A lysine in a loop of the thiamine biosynthesis protein ThiS sat in the middle of the site covered by an antibody Fv. A glycine and a glutamate flanked it, a helix preceded it, and a further stretch of loop offered an aspartate and a serine. All structures and binding effects described here were predicted by computation, and none was measured in a laboratory.

Target sequence: MSTIEINFNSQPTSVPAGTTLLEIIAGHIGKELTEAGQAVDGSKLGLAAAVNGAVVPRSGWAARELGEGHSVELVTAAQGG

Starting Fv sequences: VH: QVQLQESGPGLVKPSETLSLTCTVSGFSISGKFVHWVRQAPGKGLEWLGVIYYKGLTNYNTPFTSRLTISVDTSKNQFSLKLSSVTAADTAVYYCARLPGPDKDHWGQGTLVTVSS VL: EIVLTQSPDFQSVTPKEKVTITCRASQSVDDDLHWYQQKPDQSPKLLIKHASTLASGIPSRFSGSGSGTDFTLTINSLEAEDAATYYCQQDLLPPRTFGQGTKLEIK

The two are predicted to dock like this:
């Protein structure tokens, strides 16, 4: 029942405590992702993510637990990002 | 094997809340998403939103003020509520897993008519 | 929001003909463009995923091509059962969007 508030793409967003960056991204795009940040359906994801102004590499998404007041930015990266 | 099935009242009065349930069977909902899509009679498909099994949602912009999608993991059920409905909300409502690892899965759809 | 525009809106077709339906995206969707078939009173059915990959159980007369903004669904030898409405759908960026649909009827 515990929730935290983050800013996702500059919008206040309530999420369960313990939510990872991987889960935020998966929930936003509505696609199942592996722990390596790759789409299970084979989609080539052109996405980049930052938490509190620092880019988080795709391989780090599953390990990045979000906290109260964190700022999360998700952007469509040009190919190769 | 994998099934999604929509249920709920087929007739809703204007200004009231449309409420539907999507019951899922044949797979574990852990790590999974359910999408809601509707189709007005004679019209095209319109994506309403998506929910992750932990309750994270993303709604299509026109619906953000009226739409609530939720999940009850103990029942393998997802719910949709759309408040303040008008005749424009008359549609067939689908829940779906889009796309899954092998193929997509759609419920059979349920018609909701908004009429006085 | 990524807008998908299909052409034509409607086509009356003869069995055995080759049929081509196009979908143009307002911005690149890479290959995250999918094709669905919908018959009256039925749920949509996935035909083609990721622009060109035939979905499981779909007859080989269906094929898809394209990337970026311009996509094509082809039915190489139309059968009577192919009378339906066809939709393209993108899932590169939310919100997921569908084309307006192309209705095929048998002549």
């Amino acid at each position: 029942m515990s929730t935290i508030e983050i800013n996702f793409n500059s919008q206040p967003t309530s999420v369960p405590a313990g939510t990872t960056l991987l889960e935020i991204i998966a929930g936003h795009i509505g696609k199942e992702l592996t722990e390596a940040g790759q789409a299970v359906d084979g989609s080539k994801l052109g996405l980049a993510a930052a938490v509190n102004g620092a880019v988080v590499p795709r391989s780090g998404w599953a390990a990045r637990e979000l906290g109260e007041g964190h700022s999360v930015e998700l952007v469509t990266a040009a190919q190769g990002g | 094997q994998v099934q999604l099935q929509e249920s709920g009242p087929g007739l809703v009065k204007p200004s009231e809340t449309l409420s539907l349930t999507c019951t899922v069977s044949g797979f574990s909902i852990s790590g999974k998403f359910v999408h809601w899509v509707r189709q007005a009679p004679g019209k095209g498909l319109e994506w309403l939103g998506v929910i992750y099994y932990k309750g994270l949602t993303n709604y299509n912009t026109p619906f953000t003020s009226r739409l609530t999608i939720s999940v009850d993991t103990s029942k393998n059920q997802f719910s949709l509520k759309l408040s303040s409905v008008t005749a424009a909300d008359t549609a067939v409502y689908y829940c779906a897993r889009l796309p899954g690892p092998d193929k997509d899965h759609w419920g059979q759809g349920t018609l909701v008519t908004v009429s006085s | 929001e990524i807008v998908l525009t299909q052409s034509p809106d409607f086509q009356s077709v003869t069995p055995k003909e080759k049929v081509t339906i196009t979908c143009r995206a307002s911005q690149s969707v890479d290959d995250d463009l999918h094709w669905y078939q919908q018959k009256p009173d039925q749920s949509p059915k996935l035909l083609i995923k990721h622009a060109s990959t035939l979905a499981s159980g779909i007859p080989s007369r269906f094929s898809g091509s394209g990337s970026g903004t311009d996509f094509t669904l082809t039915i190489n030898s139309l059968e009577a059962e192919d009378a339906a409405t066809y939709y393209c759908q993108q899932d590169l960026l939310p919100p997921r969007t569908f084309g307006q649909g192309t209705k095929l009827e048998i002549k």

Antibody residues are marked HC (heavy chain) or LC (light chain) and numbered sequentially along each chain. At the outset, LC Asp32 and LC Asp91 formed salt bridges with the lysine, target Lys31. HC Lys54 paired with target Glu23 on the helix, HC Arg97 paired with target Glu32, and HC Phe33 lay across the junction of helix and loop. Each design was made from the best one so far, called the template.

The first design changed HC Phe33 to Glu and LC His50 to Lys, and was predicted to bind worse. The glutamate hydrogen-bonded to the backbone of target Glu32 but gave up the ring's contacts with Ala26 and Gly27. The lysine only grazed the loop where histidine had hydrogen-bonded to target Ser43, and LC Asp32 lost its salt bridge. Either substitution could have been responsible.

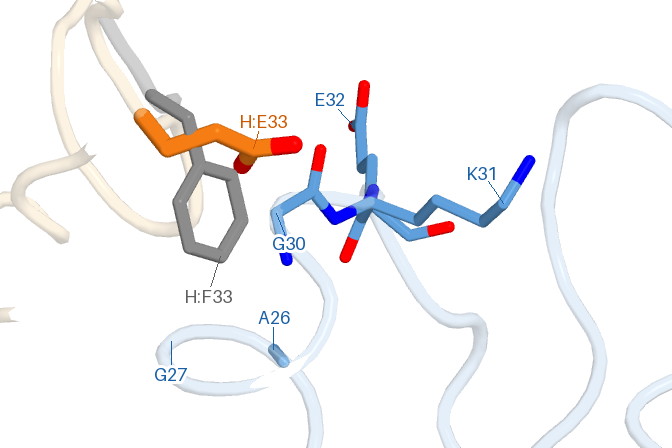
HC Phe33 to Glu beside target Ala26, Gly27 and Gly30 to Glu32, with the old side chain gray, the new one orange and target residues blue. Each close-up shows one of several predicted models, with close polar atoms joined by dashes; the text counts only contacts that most of the models share.

Changing HC Leu56 to Ile, in CDR-H2, was expected to enhance affinity. Leucine had rested against target Val15, Glu23 and Ile24, whereas isoleucine kept only Glu23, so the contacts did not explain the gain. Isoleucine branches nearer the backbone and may have steadied the local conformation. This design became the template.

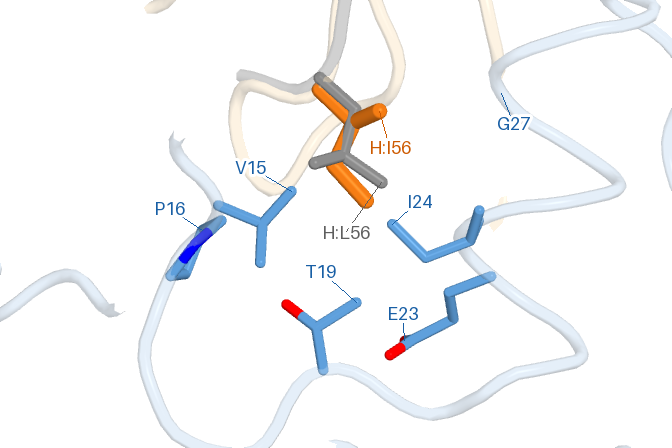
HC Leu56 to Ile, with target Val15, Glu23, Ile24 and their neighbors.

LC Asp91 to Glu, in CDR-L3, was predicted to destabilize the complex severely. Aspartate had held target Lys31 through both a salt bridge and a backbone hydrogen bond, but with glutamate no reliable binding arrangement emerged. Since the charge was unchanged, the extra methylene group probably did not fit.

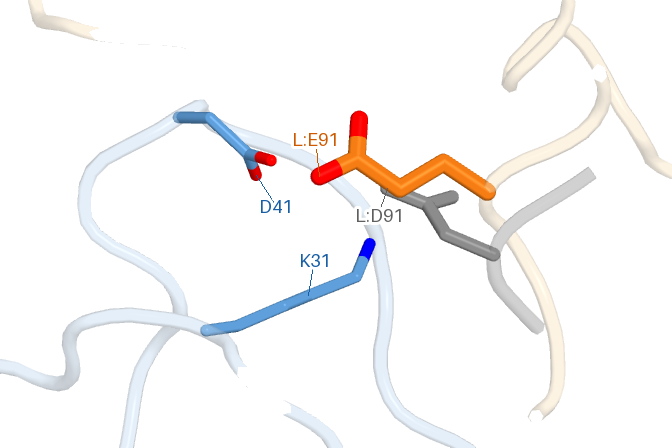
LC Asp91 to Glu, with target Lys31 and Asp41.

Replacing LC Gln27 with Phe left predicted affinity about the same. Neither side chain made lasting contact with the target from this part of CDR-L1, so the ring apparently had nothing to bury itself against. The template was retained.

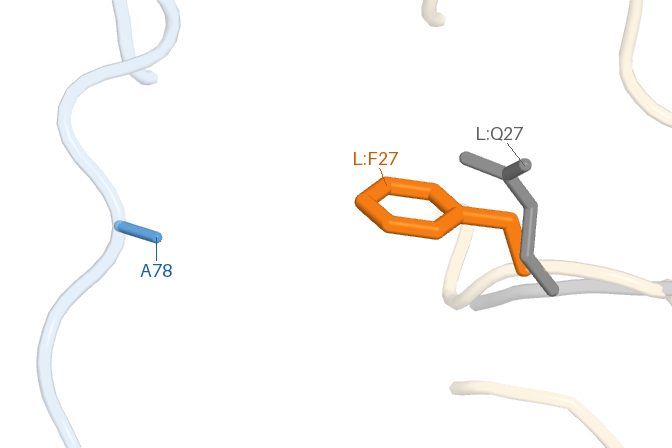
LC Gln27 to Phe, with target Ala78.

Next door, LC Ser28 to Asp was expected to make little difference to binding. Neither residue engaged the target, and although LC Leu93 lost its contact with target Thr76, there was no evident cost. The substitution was not kept.

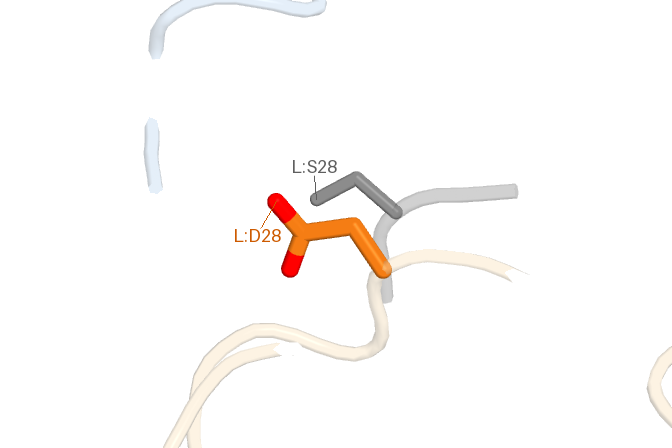
LC Ser28 to Asp, with no target residue near enough to show.

The design combining HC Phe33 to Ser with HC Lys54 to Gln was expected to be a weaker binder. Serine exchanged the ring's broad coverage for hydrogen bonds to target Glu32. Glutamine, being neutral, could not maintain the salt bridge to target Glu23, which also lost a hydrogen bond from HC Tyr52. The looser hold on Glu23 was a plausible cause, though the substitutions were not separated.

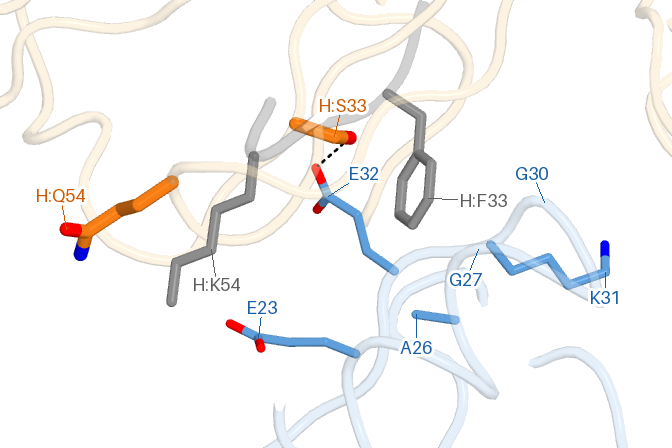
HC Phe33 to Ser and HC Lys54 to Gln, with target residues including Glu23, Lys31 and Glu32.

With LC Arg96 changed to Leu, the antibody was predicted to bind far worse. This CDR-L3 arginine had donated a hydrogen bond to the backbone of target Gly30, and the leucine variant could not be placed on the target with confidence. Glycine leaves its backbone exposed, and a short, branched side chain may have lacked the reach or shape to cover it.

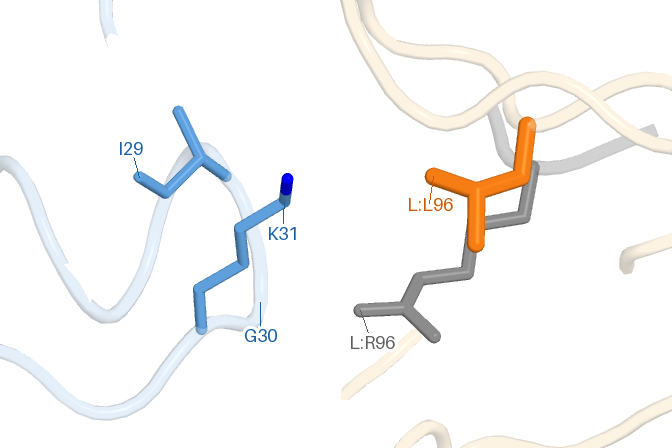
LC Arg96 to Leu, with target Ile29, Gly30 and Lys31.

Together, HC Tyr52 to Asn and HC Pro99 to Gly were predicted to stabilize the complex. Asparagine gave up the tyrosine's contacts with target Glu23, but neighboring HC Tyr53 took over the hydrogen bond. In CDR-H3, glycine only brushed the target near Asp41, as proline had, while HC Phe33 gained a backbone hydrogen bond to target Glu32. The smaller residues may have let their neighbors settle into better positions. Both entered the template.

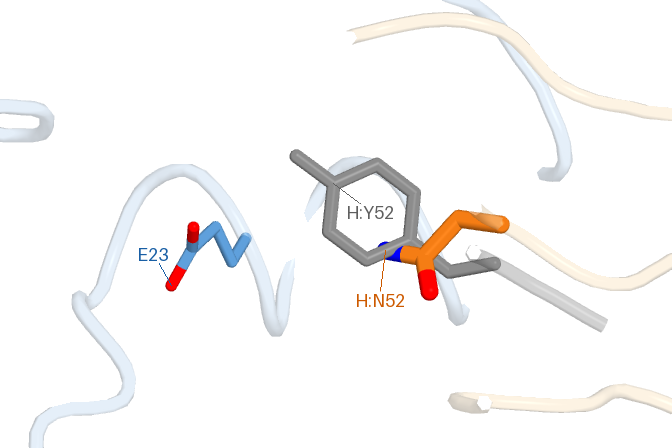
HC Tyr52 to Asn, with target Glu23.

LC Asp30 to Ser, paired with LC His50 to Thr, was expected to reduce affinity. LC position 30 had no lasting target contact in either form. In CDR-L2, threonine still touched target Asp41 and Ser43 but lacked the histidine's hydrogen bond to the serine, and LC Asp91 lost its backbone bond to target Lys31. New hydrogen bonds elsewhere, to the backbones of target Gly30 and Lys44, apparently did not compensate.

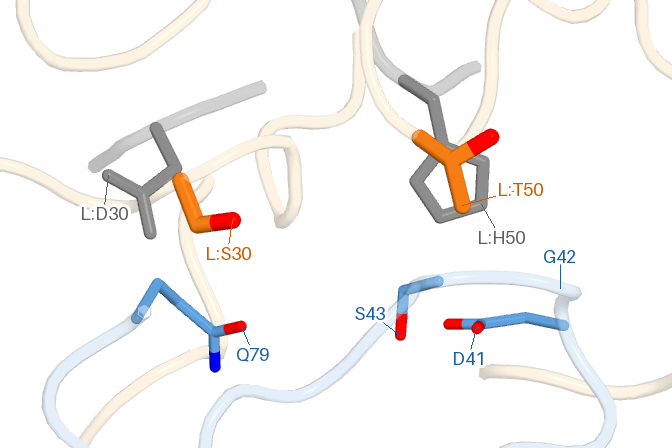
LC His50 to Thr and LC Asp30 to Ser, with target Asp41, Gly42, Ser43 and Gln79.

Changing HC Lys54 to Val and LC Asp91 to Ser gave what was expected to be a much weaker binder. Valine touched target Glu23 without pairing with its charge, and serine hardly reached target Lys31. Along with these salt bridges went the hydrogen bonds from LC His50 and LC Arg96. The loss of complementary charge in both chains probably mattered, but the share of each was unknown.

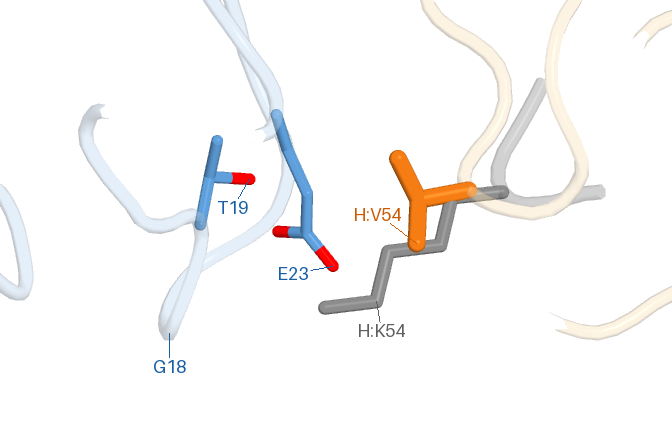
HC Lys54 to Val, with target Gly18, Thr19 and Glu23.

The pair HC His35 to Asn and LC His50 to Arg was predicted to destabilize the complex. Asparagine lost the histidine's slight contact with target Gly30. Arginine bonded to the backbone of target Asp41 in place of Ser43, so offering a positive charge near that aspartate was not enough, at least in this combination.

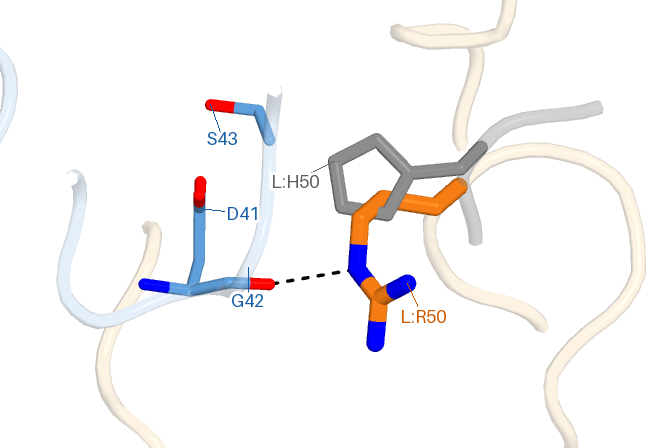
LC His50 to Arg, with target Asp41, Gly42 and Ser43.

A design carrying HC Phe33 to Ala, HC Tyr53 to His and HC Lys54 to Arg was predicted to bind better. Arginine preserved the salt bridge to target Glu23, and histidine both hydrogen-bonded to that residue and pressed against it. Alanine surrendered nearly all of the phenyl ring's contacts, yet HC Asn52 now bonded to the backbone of target Glu23, and HC His35 to that of target Gly30. Removing the ring may have let these polar groups approach, although no single substitution could be credited. All three were carried forward.

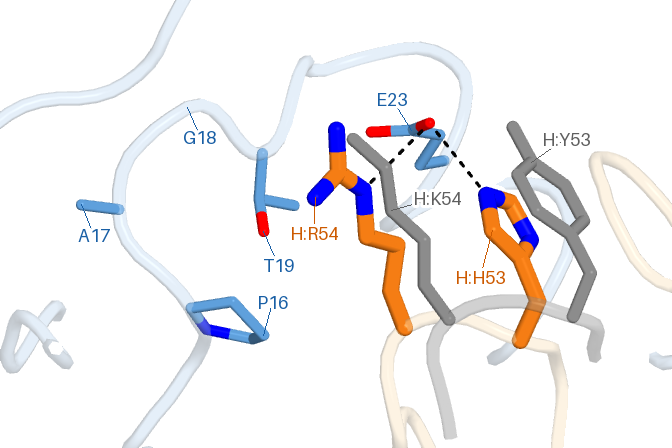
HC Lys54 to Arg and HC Tyr53 to His, with target Pro16 to Thr19 and Glu23.

Made alone on this template, LC Asp91 to Ser was expected to reduce affinity. The backbone hydrogen bond to target Lys31 survived, but the salt bridge was lost, as was the bond from LC His50 to target Ser43. LC Asp32 regained a salt bridge to the lysine, which suggested that a charge supplied from another position was not an equal replacement.

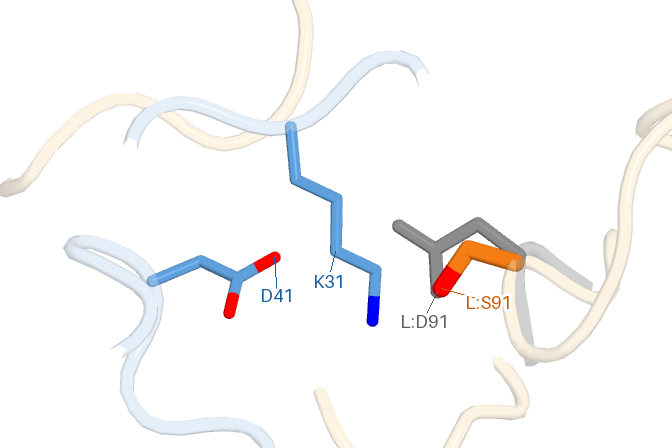
LC Asp91 to Ser, with target Lys31 and Asp41.

Much worse binding was predicted for LC His50 to Tyr. Histidine had hydrogen-bonded to target Ser43 and the backbone of Asp41, whereas tyrosine bonded only to Asp41. Every replacement tried here had lost the bond to Ser43, and this isolated case suggested that the compact imidazole ring suited the loop's geometry.

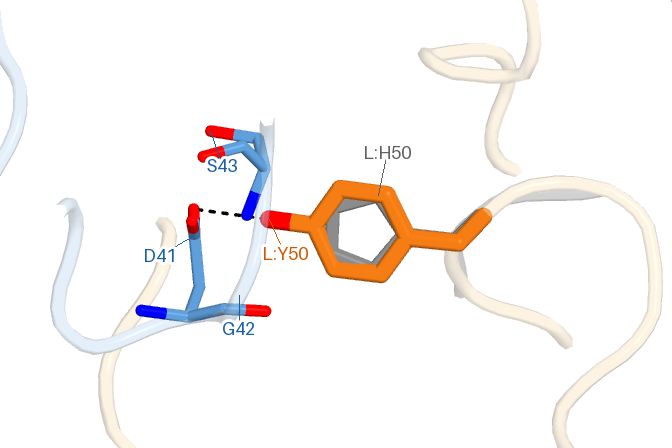
LC His50 to Tyr, with target Asp41, Gly42 and Ser43.

HC Gly31 to Thr, in CDR-H1, was predicted to destabilize the complex. Glycine had lightly touched target Glu32, threonine made no lasting contact, and HC Arg54 gained a bond to the backbone of target Gly18. These changes did not account for the result, though the antibody loop may have needed glycine's backbone freedom.

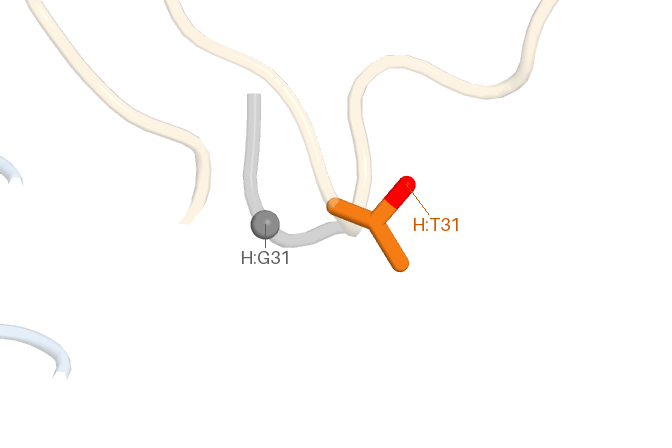
HC Gly31 to Thr, with no target residue near enough to show.

Combining HC Arg54 to Phe with LC Asp91 to Asn was expected to reduce affinity sharply. Phenylalanine still lay against target Glu23 and asparagine against target Lys31, but neither could form a salt bridge. HC His53 also let go of target Glu23, and LC His50 lost its bond to target Ser43. As with the earlier neutral pair at these positions, charge appeared to be the missing ingredient.

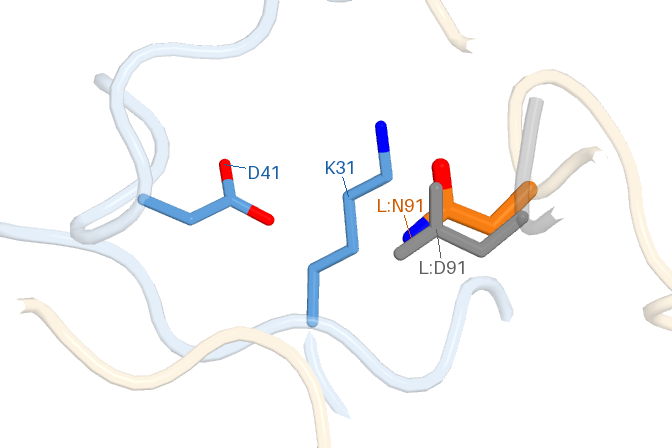
LC Asp91 to Asn, with target Lys31 and Asp41.

The design with HC Lys32 to Ala and LC Arg96 to Phe was expected to be a stronger binder. Phenylalanine replaced the hydrogen bond to target Gly30 with direct packing, and a flat ring may cover exposed backbone in a way that leucine could not, although the template had changed in between. Alanine largely withdrew from target Glu32, which gained a backbone hydrogen bond with HC Ala33 and closer contact with HC Arg97. Either substitution could have supplied the benefit, and both were kept.

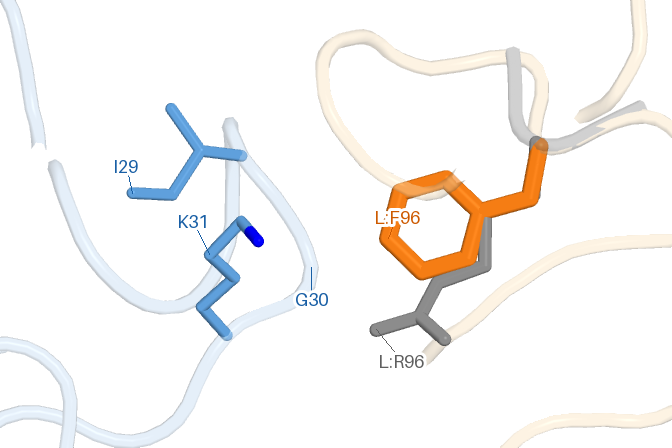
LC Arg96 to Phe, with target Ile29, Gly30 and Lys31.

That design was the best overall, with a confidently modelled interface, and was predicted to bind far better than the starting Fv. It carried HC Lys32 to Ala, Phe33 to Ala, Tyr52 to Asn, Tyr53 to His, Lys54 to Arg, Leu56 to Ile and Pro99 to Gly, together with LC Arg96 to Phe.

Final Fv sequences: VH: QVQLQESGPGLVKPSETLSLTCTVSGFSISGAAVHWVRQAPGKGLEWLGVINHRGITNYNTPFTSRLTISVDTSKNQFSLKLSSVTAADTAVYYCARLGGPDKDHWGQGTLVTVSS VL: EIVLTQSPDFQSVTPKEKVTITCRASQSVDDDLHWYQQKPDQSPKLLIKHASTLASGIPSRFSGSGSGTDFTLTINSLEAEDAATYYCQQDLLPPFTFGQGTKLEIK

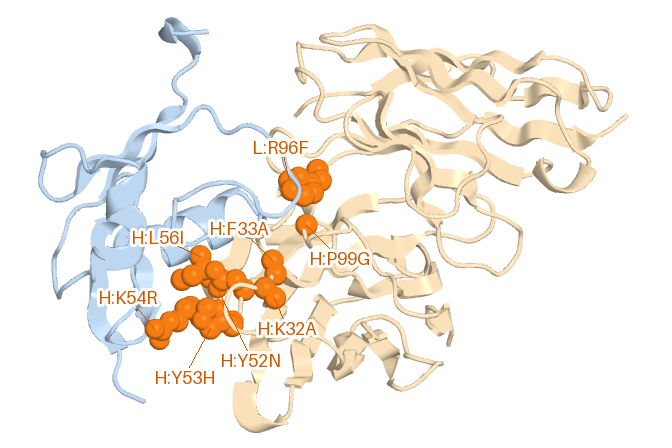
The whole final complex, with the target pale blue, the antibody pale orange and side chains that differ from the start as orange spheres.

The predictions favored a binder that matched the target's charges and fitted closely against its exposed backbone. On the light chain, this meant aspartate at position 91 for target Lys31, histidine at 50 for target Ser43, and phenylalanine or arginine at 96 over target Gly30. On the heavy chain, it meant a positive residue at 54 for target Glu23, supported by hydrogen-bonding side chains at 52 and 53 and isoleucine at 56. HC Arg97 and HC Lys103, which were never varied, paired with target Glu32 and Asp41. Small residues at HC 32, 33 and 99 were favored in combination with other changes, while substitutions at LC 27 and 28 offered nothing. The predictions argued against lengthening or neutralizing LC Asp91, replacing LC His50, putting leucine at LC 96 or threonine at HC 31, and, on the evidence of paired substitutions alone, removing the positive charge at HC 54.